Biochemist: A helical tryptophan stands out at this site on our target, a bacterial SelT/SelW/SelH family protein. The binder is a nanobody, numbered sequentially rather than by an antibody scheme.

The target sequence is: MADWKMEAEIEYCVPCGYANLAAWMTSELFQAAGTAIAISLKPGVAGAFKVTVDNQVLWDKKEQGKSPDVMEAKELKAKVINMLESLTKV

The starting nanobody is: EVQLVESGGGLVQPGGSLTLSCAASGFTVGIEAMAWYRQAPGKKRELVAGIVPGDITSYMDSVKGRFTISRDNAKNSVYLQMNSLRAEDTAVYYCAASIVALGGRTYWGQGTLVTVSS

Computed backbone of the complex, before any changes:
């Protein structure tokens, strides 16, 4: 059985051509949590870019007004690391 | 093999301009996250500018309006245009890439020195 501890979903704008942006975000989350995070890519409507981990929305383009950049990805990684640490503490 | 080769550094007077270049091989620049970092003597390496797929750019506050990151996919290269240079911009500048197909590992160039002095 797979034994990941967290689930992420990245919804991305298909008409925007954001598939590569979404792929990049998967590699950032993988760097943060490795095999402890299962990551799904979901084709979305125009204007969509949303990163959700275990029902927590870490990024939503609708709310932020933009897609995440390199510096914002570092902040997202830090949040995921903290979430994982919370799940693995005794 | 992944290589990043920086060039374009040098000595320049305050208020001057330089263009840094990063020639990449072993991967496609246009679909990866690319960044410029700098490290001044005795300081930690800091992120200066980044560009991700979709040409979404970001800059540290102190360089906004003065520096521009761009890429040329035909030349598989990334650039940093530096205008209105100040003494505090003196550093070794590094090109960096985070490559999705290689697990998002960060690869670094060897650096190019920029010196801004009167």
């Amino acid at each position: 059985m797979a034994d990941w501890k967290m689930e992420a979903e990245i919804e991305y704008c298909v008409p925007c051509g954001y598939a590569n942006l979404a792929a990049w975000m998967t590699s950032e989350l993988f760097q943060a949590a490795g095999t402890a995070i299962a990551i799904s890519l979901k084709p979305g409507v125009a204007g969509a870019f949303k990163v959700t981990v275990d029902n927590q929305v870490l990024w939503d383009k609708k709310e932020q007004g933009k897609s995440p950049d390199v510096m914002e990805a570092k902040e997202l990684k830090a949040k995921v690391i903290n979430m994982l640490e919370s799940l693995t503490k005794v | 093999e992944v290589q990043l080769v920086e060039s374009g550094g040098g000595l320049v007077q305050p208020g001057g301009s330089l263009t840094l270049s990063c020639a990449a091989s072993g991967f496609t620049v246009g679909i990866e996250a690319m960044a410029w970092y700098r490290q001044a003597p005795g300081k930690k390496r800091e992120l200066v500018a980044g560009i991700v797929p979709g040409d979404i750019t970001s800059y540290m506050d102190s360089v906004k309006g003065r520096f521009t990151i761009s890429r040329d996919n035909a030349k598989n290269s990334v650039y940093l245009q530096m205008n209105s240079l100040r003494a505090e911009d003196t550093a070794v500048y590094y090109c960096a890439a985070s490559i999705v197909a290689l697990g998002g590992r960060t690869y670094w160039g060897q650096g190019t020195l920029v010196t801004v002095s009167s």

How do they meet?

Structural biologist: That tryptophan, Trp24, touches all three binding loops: Ala33 in CDR1, Val52 and Pro53 in CDR2, and Val100 in CDR3. Nearby, the binder's framework Leu47 rests against target Met71. All the structures and binding effects here are computed, and only experiments could confirm them.

Biochemist: With that design as the current lead, what does E32D/V52I/A101S do?

Structural biologist: It is predicted to diminish binding. Val52 nestles among the target's Leu21, Trp24 and Val70, where isoleucine's extra carbon may crowd the fit. Binder Glu32 and Ala101 have no stable partners. The mutant cannot be placed reliably, so crowding is only an inference.

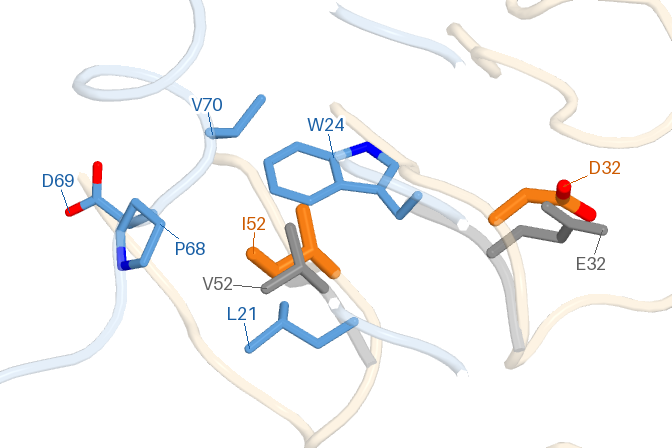
V52I and E32D with target Leu21, Trp24 and Val70, showing old side chains in gray, new ones in orange and target residues in blue. Each close-up shows one of several predicted models, with close polar atoms joined by dashes; only those that persist from model to model count as bonds in the text.

Biochemist: What about I31G/V52T/G103I?

Structural biologist: Predicted affinity falls sharply, and no dependable pose emerges. Glycine removes the side chain that Ile31 lays against target Asn20, while threonine brings a hydroxyl into Val52's hydrophobic surroundings. Isoleucine also adds bulk where Gly103 skims the target. Any of these could contribute.

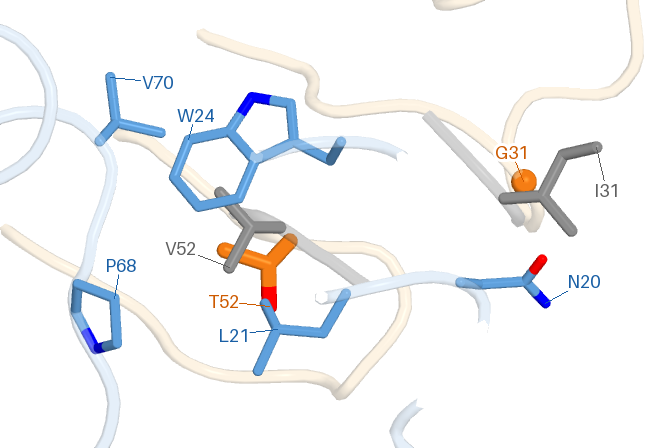
V52T and I31G, overlaid on the earlier pose, with target Asn20, Leu21 and Trp24.

Biochemist: And V52M/P53E/G103V?

Structural biologist: That mutant ranks far lower. Pro53 lies against the target's Asn20, Leu21 and Trp24, and glutamate swaps its rigid ring for a charge beside a largely nonpolar surface. The other edits enlarge their side chains, though where these end up is uncertain.

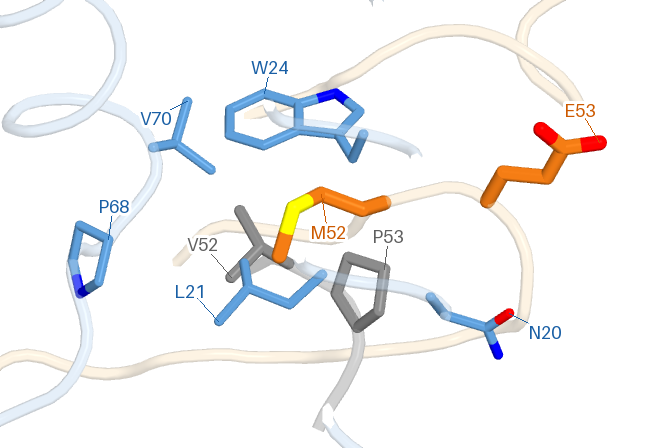
V52M and P53E with target Asn20, Leu21, Trp24 and Val70.

Biochemist: How does I51T/I56L/G104T fare?

Structural biologist: It ranks lower, with its placement unresolved. In the current lead, Ile56 meets target Leu21 and Asp69, and Gly104's backbone hydrogen-bonds to target Gln31. Leucine branches differently, and threonine could restrict that backbone. Binder Ile51 only grazes the target.

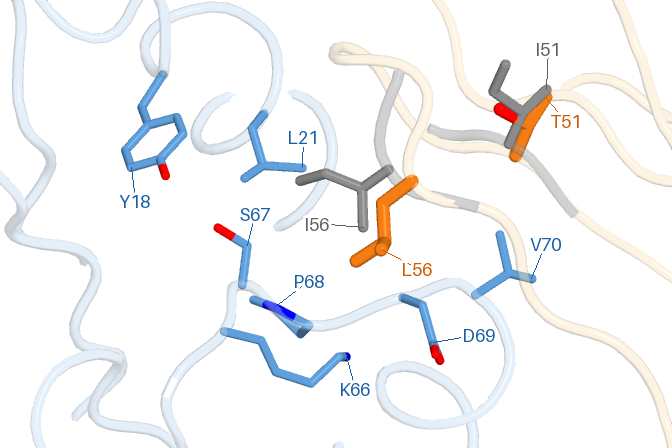
I56L and I51T with target Leu21, Asp69 and Val70.

Biochemist: What happens with A33V/P53N?

Structural biologist: Predicted affinity falls steeply. Both original residues touch target Trp24. Valine may be too bulky for alanine's place beside the indole, and asparagine lacks proline's nonpolar ring, but there is no trustworthy pose to check either idea.

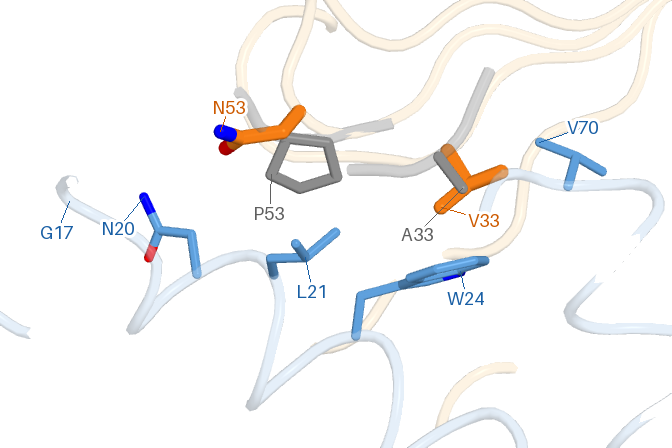
P53N and A33V with target Asn20, Leu21 and Trp24.

Biochemist: Where does M34Y/R105Y rank?

Structural biologist: Far lower, with no clear binding arrangement. Met34 in CDR1 has no persistent target contact, and Arg105 in CDR3 merely brushes target Gln31, so the contacts don't explain the loss.

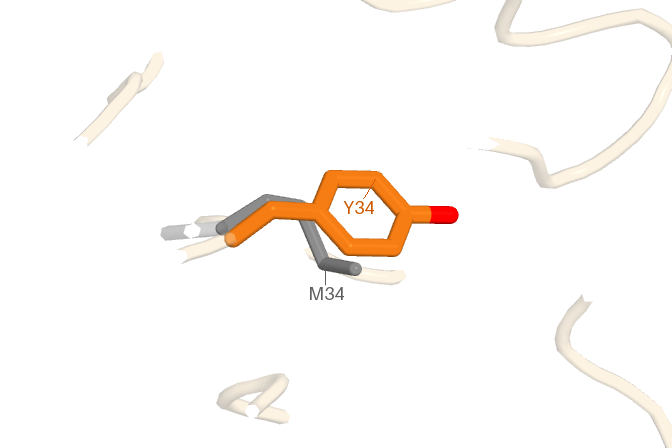
M34Y, with no target residue near enough to draw.

Biochemist: And I51T/P53L?

Structural biologist: The pair is predicted to diminish binding greatly and leaves the pose uncertain. Leucine keeps position 53 hydrophobic, so proline's compact shape or backbone constraint may matter beside target Trp24. However, the polar replacement for Ile51 could also disturb CDR2.

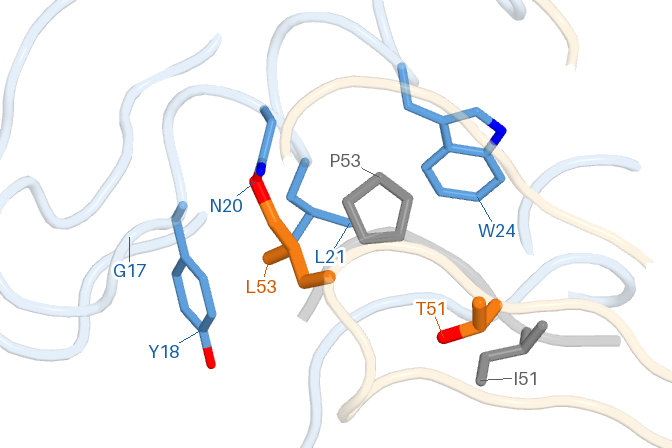
P53L and I51T with target Asn20, Leu21 and Trp24.

Biochemist: What does S98M/V100F/R105K do?

Structural biologist: Predicted affinity rises, and this becomes the current lead. Where Ser98 hardly reaches the target, Met98 extends along its Ser27, Glu28 and Gln31, plausibly covering the carbon portions of those polar residues. Phe100 keeps Val100's contact with target Ala23 but gives up Trp24 and Ser27. Lys105, like the arginine, only skims target Gln31.

Elsewhere, binder Thr106 gains a hydrogen bond to that glutamine, while Val52 loses its packing with target Val70, and Pro53 with Trp24. Methionine's reach is an appealing explanation, but the edits aren't separated.

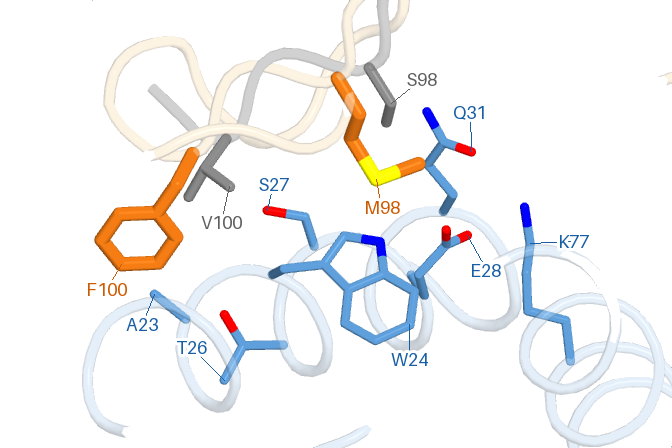
V100F and S98M with target Ala23, Ser27, Glu28 and Gln31.

Biochemist: From there, what about P53A/M98V/G103A?

Structural biologist: It ranks much lower and lacks a convincing pose. Valine is probably too short to follow Met98 along the target helix, and alanine trims the ring that Pro53 sets against target Asn20 and Leu21. Binder Gly103 has only a marginal contact to lose.

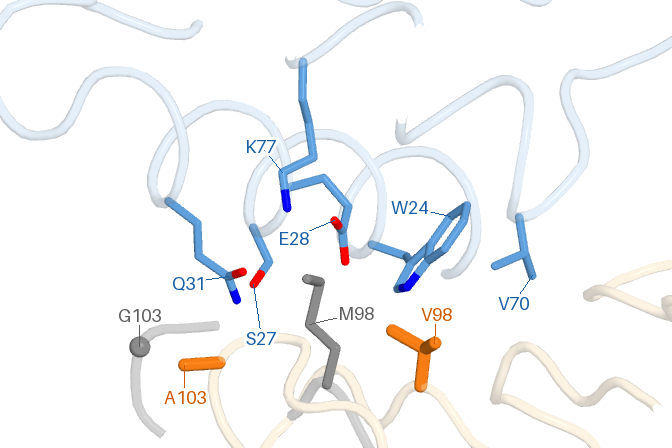
M98V and G103A with target Ser27, Glu28 and Gln31.

Biochemist: How about T57K/G104Q?

Structural biologist: Predicted affinity falls a long way. Thr57 sits at the edge of target Asp69, so lysine might seem attractive, but no reliable structure supports a salt bridge. Replacing Gly104 may upset the backbone geometry behind its hydrogen bond to target Gln31.

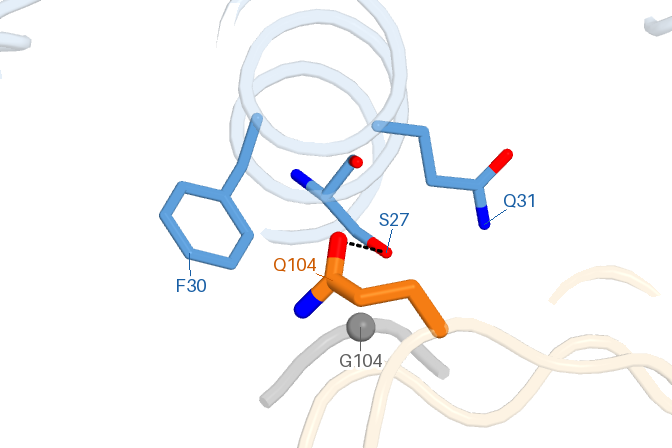
G104Q with target Ser27, Phe30 and Gln31.

Biochemist: And G50P/P53N?

Structural biologist: This is predicted to diminish binding severely. CDR2 gains a rigid ring at Gly50, which just grazes target Val70, and loses the one against target Asn20 and Leu21. That could reshape the loop, although the new contacts are unknown.

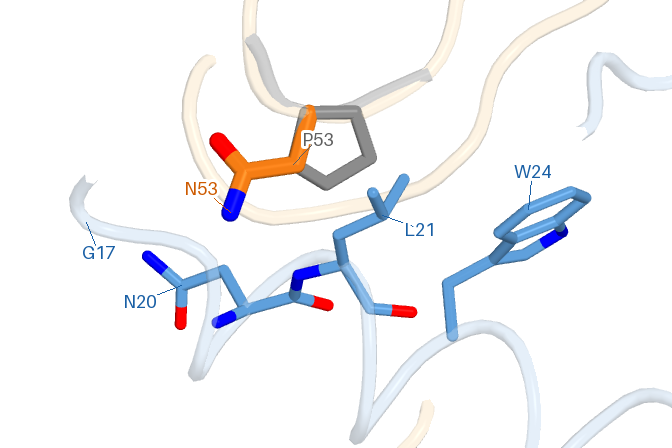
P53N, overlaid on the earlier pose, with target Asn20, Leu21 and Trp24.

Biochemist: What comes of V52I/F100T/K105R?

Structural biologist: The mutant ranks far lower, without a settled pose. Isoleucine again enlarges Val52 beside target Leu21 and Trp24, and threonine removes the aromatic ring lying on target Ala23. Either seems a likelier cause than restoring the binder's peripheral Arg105.

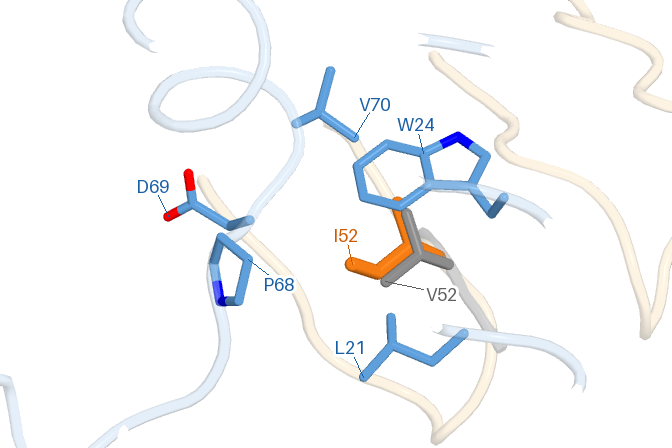
V52I with target Leu21, Trp24 and Val70.

Biochemist: And F100N/K105T?

Structural biologist: Predicted affinity falls, and the nanobody shifts. Asn100 trades target Ala23 for contact with Ser27 and hydrogen bonds to Glu28 and Gln31, while Thr105 has no steady partner. Binder Val52, Pro53 and Ile56 pick up target Val70, Trp24 and Ser67, respectively, but Ile31, Leu47 and Val52 let go of target Asn20, Val70 and Leu21. The new hydrogen bonds apparently don't repay the lost packing.

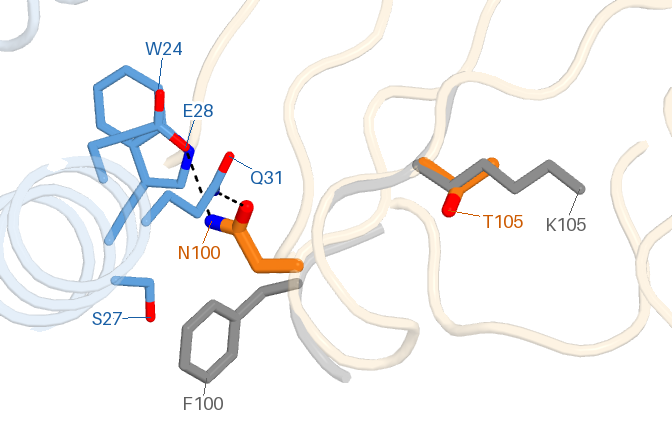
F100N and K105T with target Ser27, Glu28 and Gln31, the old binder overlaid on the new pose.

Biochemist: How does I31H/P53N/M98H compare?

Structural biologist: It ranks much lower. Binder Ile31 and Pro53 cover target Asn20, and Met98 lies farther along the helix. All become more polar, and burying polar groups without partners is costly, though the mutant's placement is too doubtful to confirm that.

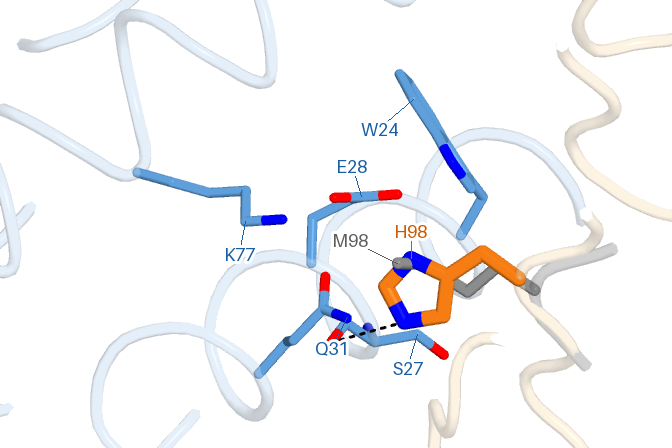
M98H with target Ser27, Glu28 and Gln31.

Biochemist: What about I51L/F100I?

Structural biologist: Predicted affinity falls sharply, with no secure pose, although both positions stay hydrophobic. Branched isoleucine may not reproduce Phe100's flat face against target Ala23. Binder Ile51 scarcely meets the target, so any effect there may be internal.

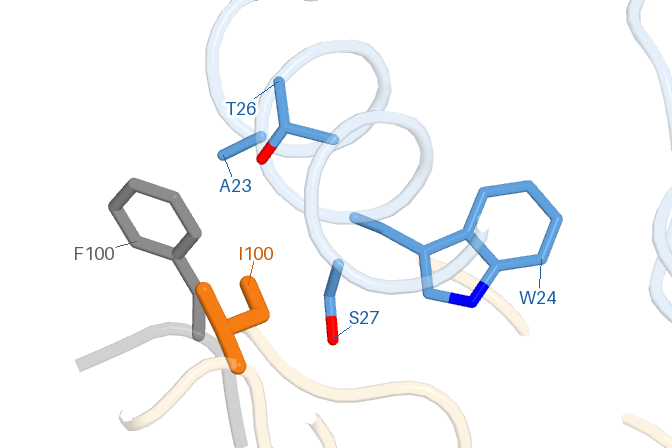
F100I with target Ala23, Trp24, Thr26 and Ser27.

Biochemist: And M98Y/F100W?

Structural biologist: Together they are predicted to diminish binding substantially. Tyrosine puts a rigid ring where flexible Met98 follows the target helix, and tryptophan enlarges the ring over target Ala23. They may not fit, but their positions remain undetermined.

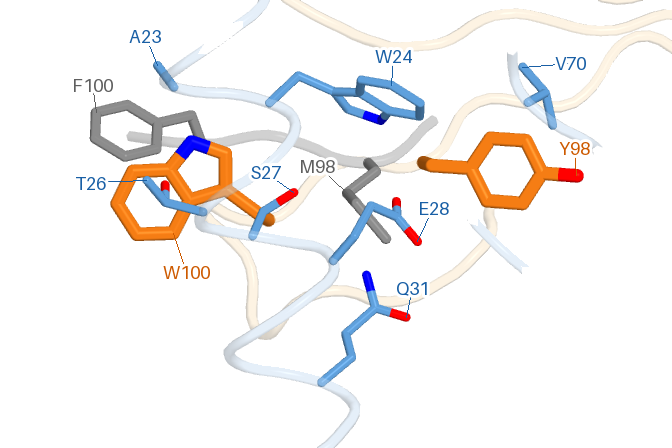
M98Y and F100W with target Ala23, Ser27, Glu28 and Gln31.

Biochemist: What happens with V52N/G54L?

Structural biologist: It is predicted to boost binding, and both edits join the current lead. Asn52 gives up valine's packing with target Leu21, stays against Trp24 and hydrogen-bonds to the backbone of Pro68. Leu54 covers target Tyr18 and Leu21, where glycine has no lasting contact.

Binder Pro53 regains Trp24, and Ser58 hydrogen-bonds to target Met71's backbone, while Ile56 loosens from target Leu21 and Asp69. The edits may cooperate, with leucine covering the hydrophobic patch as the amide finds a polar partner, but neither appears alone.

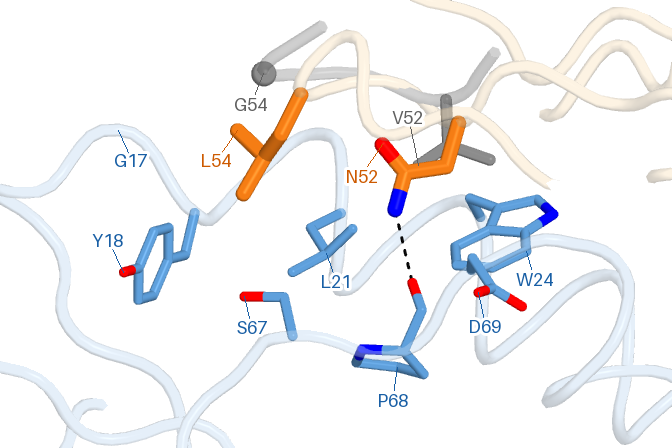
V52N and G54L with target Tyr18, Leu21, Trp24 and Pro68.

Biochemist: How does M34W/I56T/A101Q fare?

Structural biologist: It ranks higher and becomes the current lead. Trp34 only brushes target Val70, as Met34 does by this stage. Thr56 stays at the fringe of target Asp69, and Gln101, like alanine, has no stable partner. Binder Pro53 even loses its packing with target Asn20 and Leu21, so the contacts leave this gain unexplained.

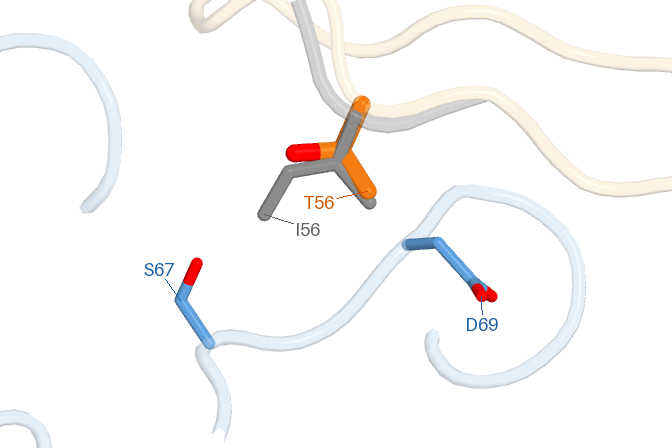
I56T with target Ser67 and Asp69.

Biochemist: Which design ranks highest overall?

Structural biologist: That one, carrying M34W/V52N/G54L/I56T/S98M/V100F/A101Q/R105K. It ranks far higher than the start, and its interface is predicted with confidence.

Its sequence is: EVQLVESGGGLVQPGGSLTLSCAASGFTVGIEAWAWYRQAPGKKRELVAGINPLDTTSYMDSVKGRFTISRDNAKNSVYLQMNSLRAEDTAVYYCAAMIFQLGGKTYWGQGTLVTVSS

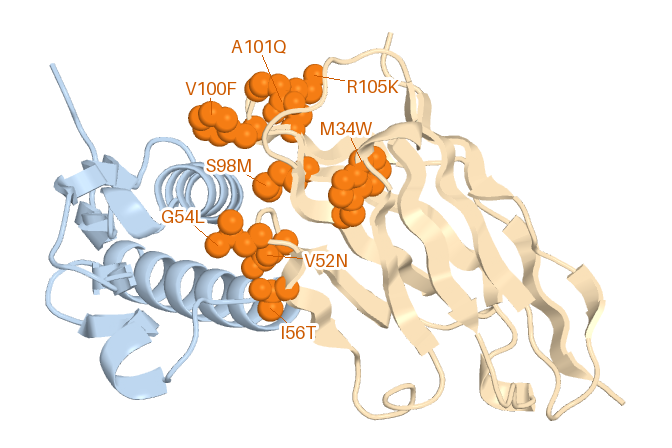
The whole final complex, with the target pale blue, the binder pale orange and side chains that differ from the start as orange spheres.

Biochemist: So what does this target want from a binder?

Structural biologist: The predictions favor compact residues around target Trp24, namely Ala33, Asn52 and Pro53, flanked by hydrophobic side chains. Binder Ile31 covers target Asn20, Leu54 covers Tyr18 and Leu21, and Leu47 meets Met71. In CDR3, they favor a long, flexible Met98 along target Ser27, Glu28 and Gln31, and a flat Phe100 over Ala23.

Hydrogen bonds secure both sides of the site. Binder Asn52 and Ser58 reach the target backbone at Pro68 and Met71, while Thr106 and the backbone of Gly104 engage target Gln31.

Because every mutant combines edits, the cautions about single positions are tentative. The predictions argue against replacing the binder's Pro53 or Gly104, putting isoleucine, threonine or methionine at 52, or exchanging Met98 for valine or a ring. With Met98 in place, they also disfavor trading Phe100 for a smaller side chain or for tryptophan.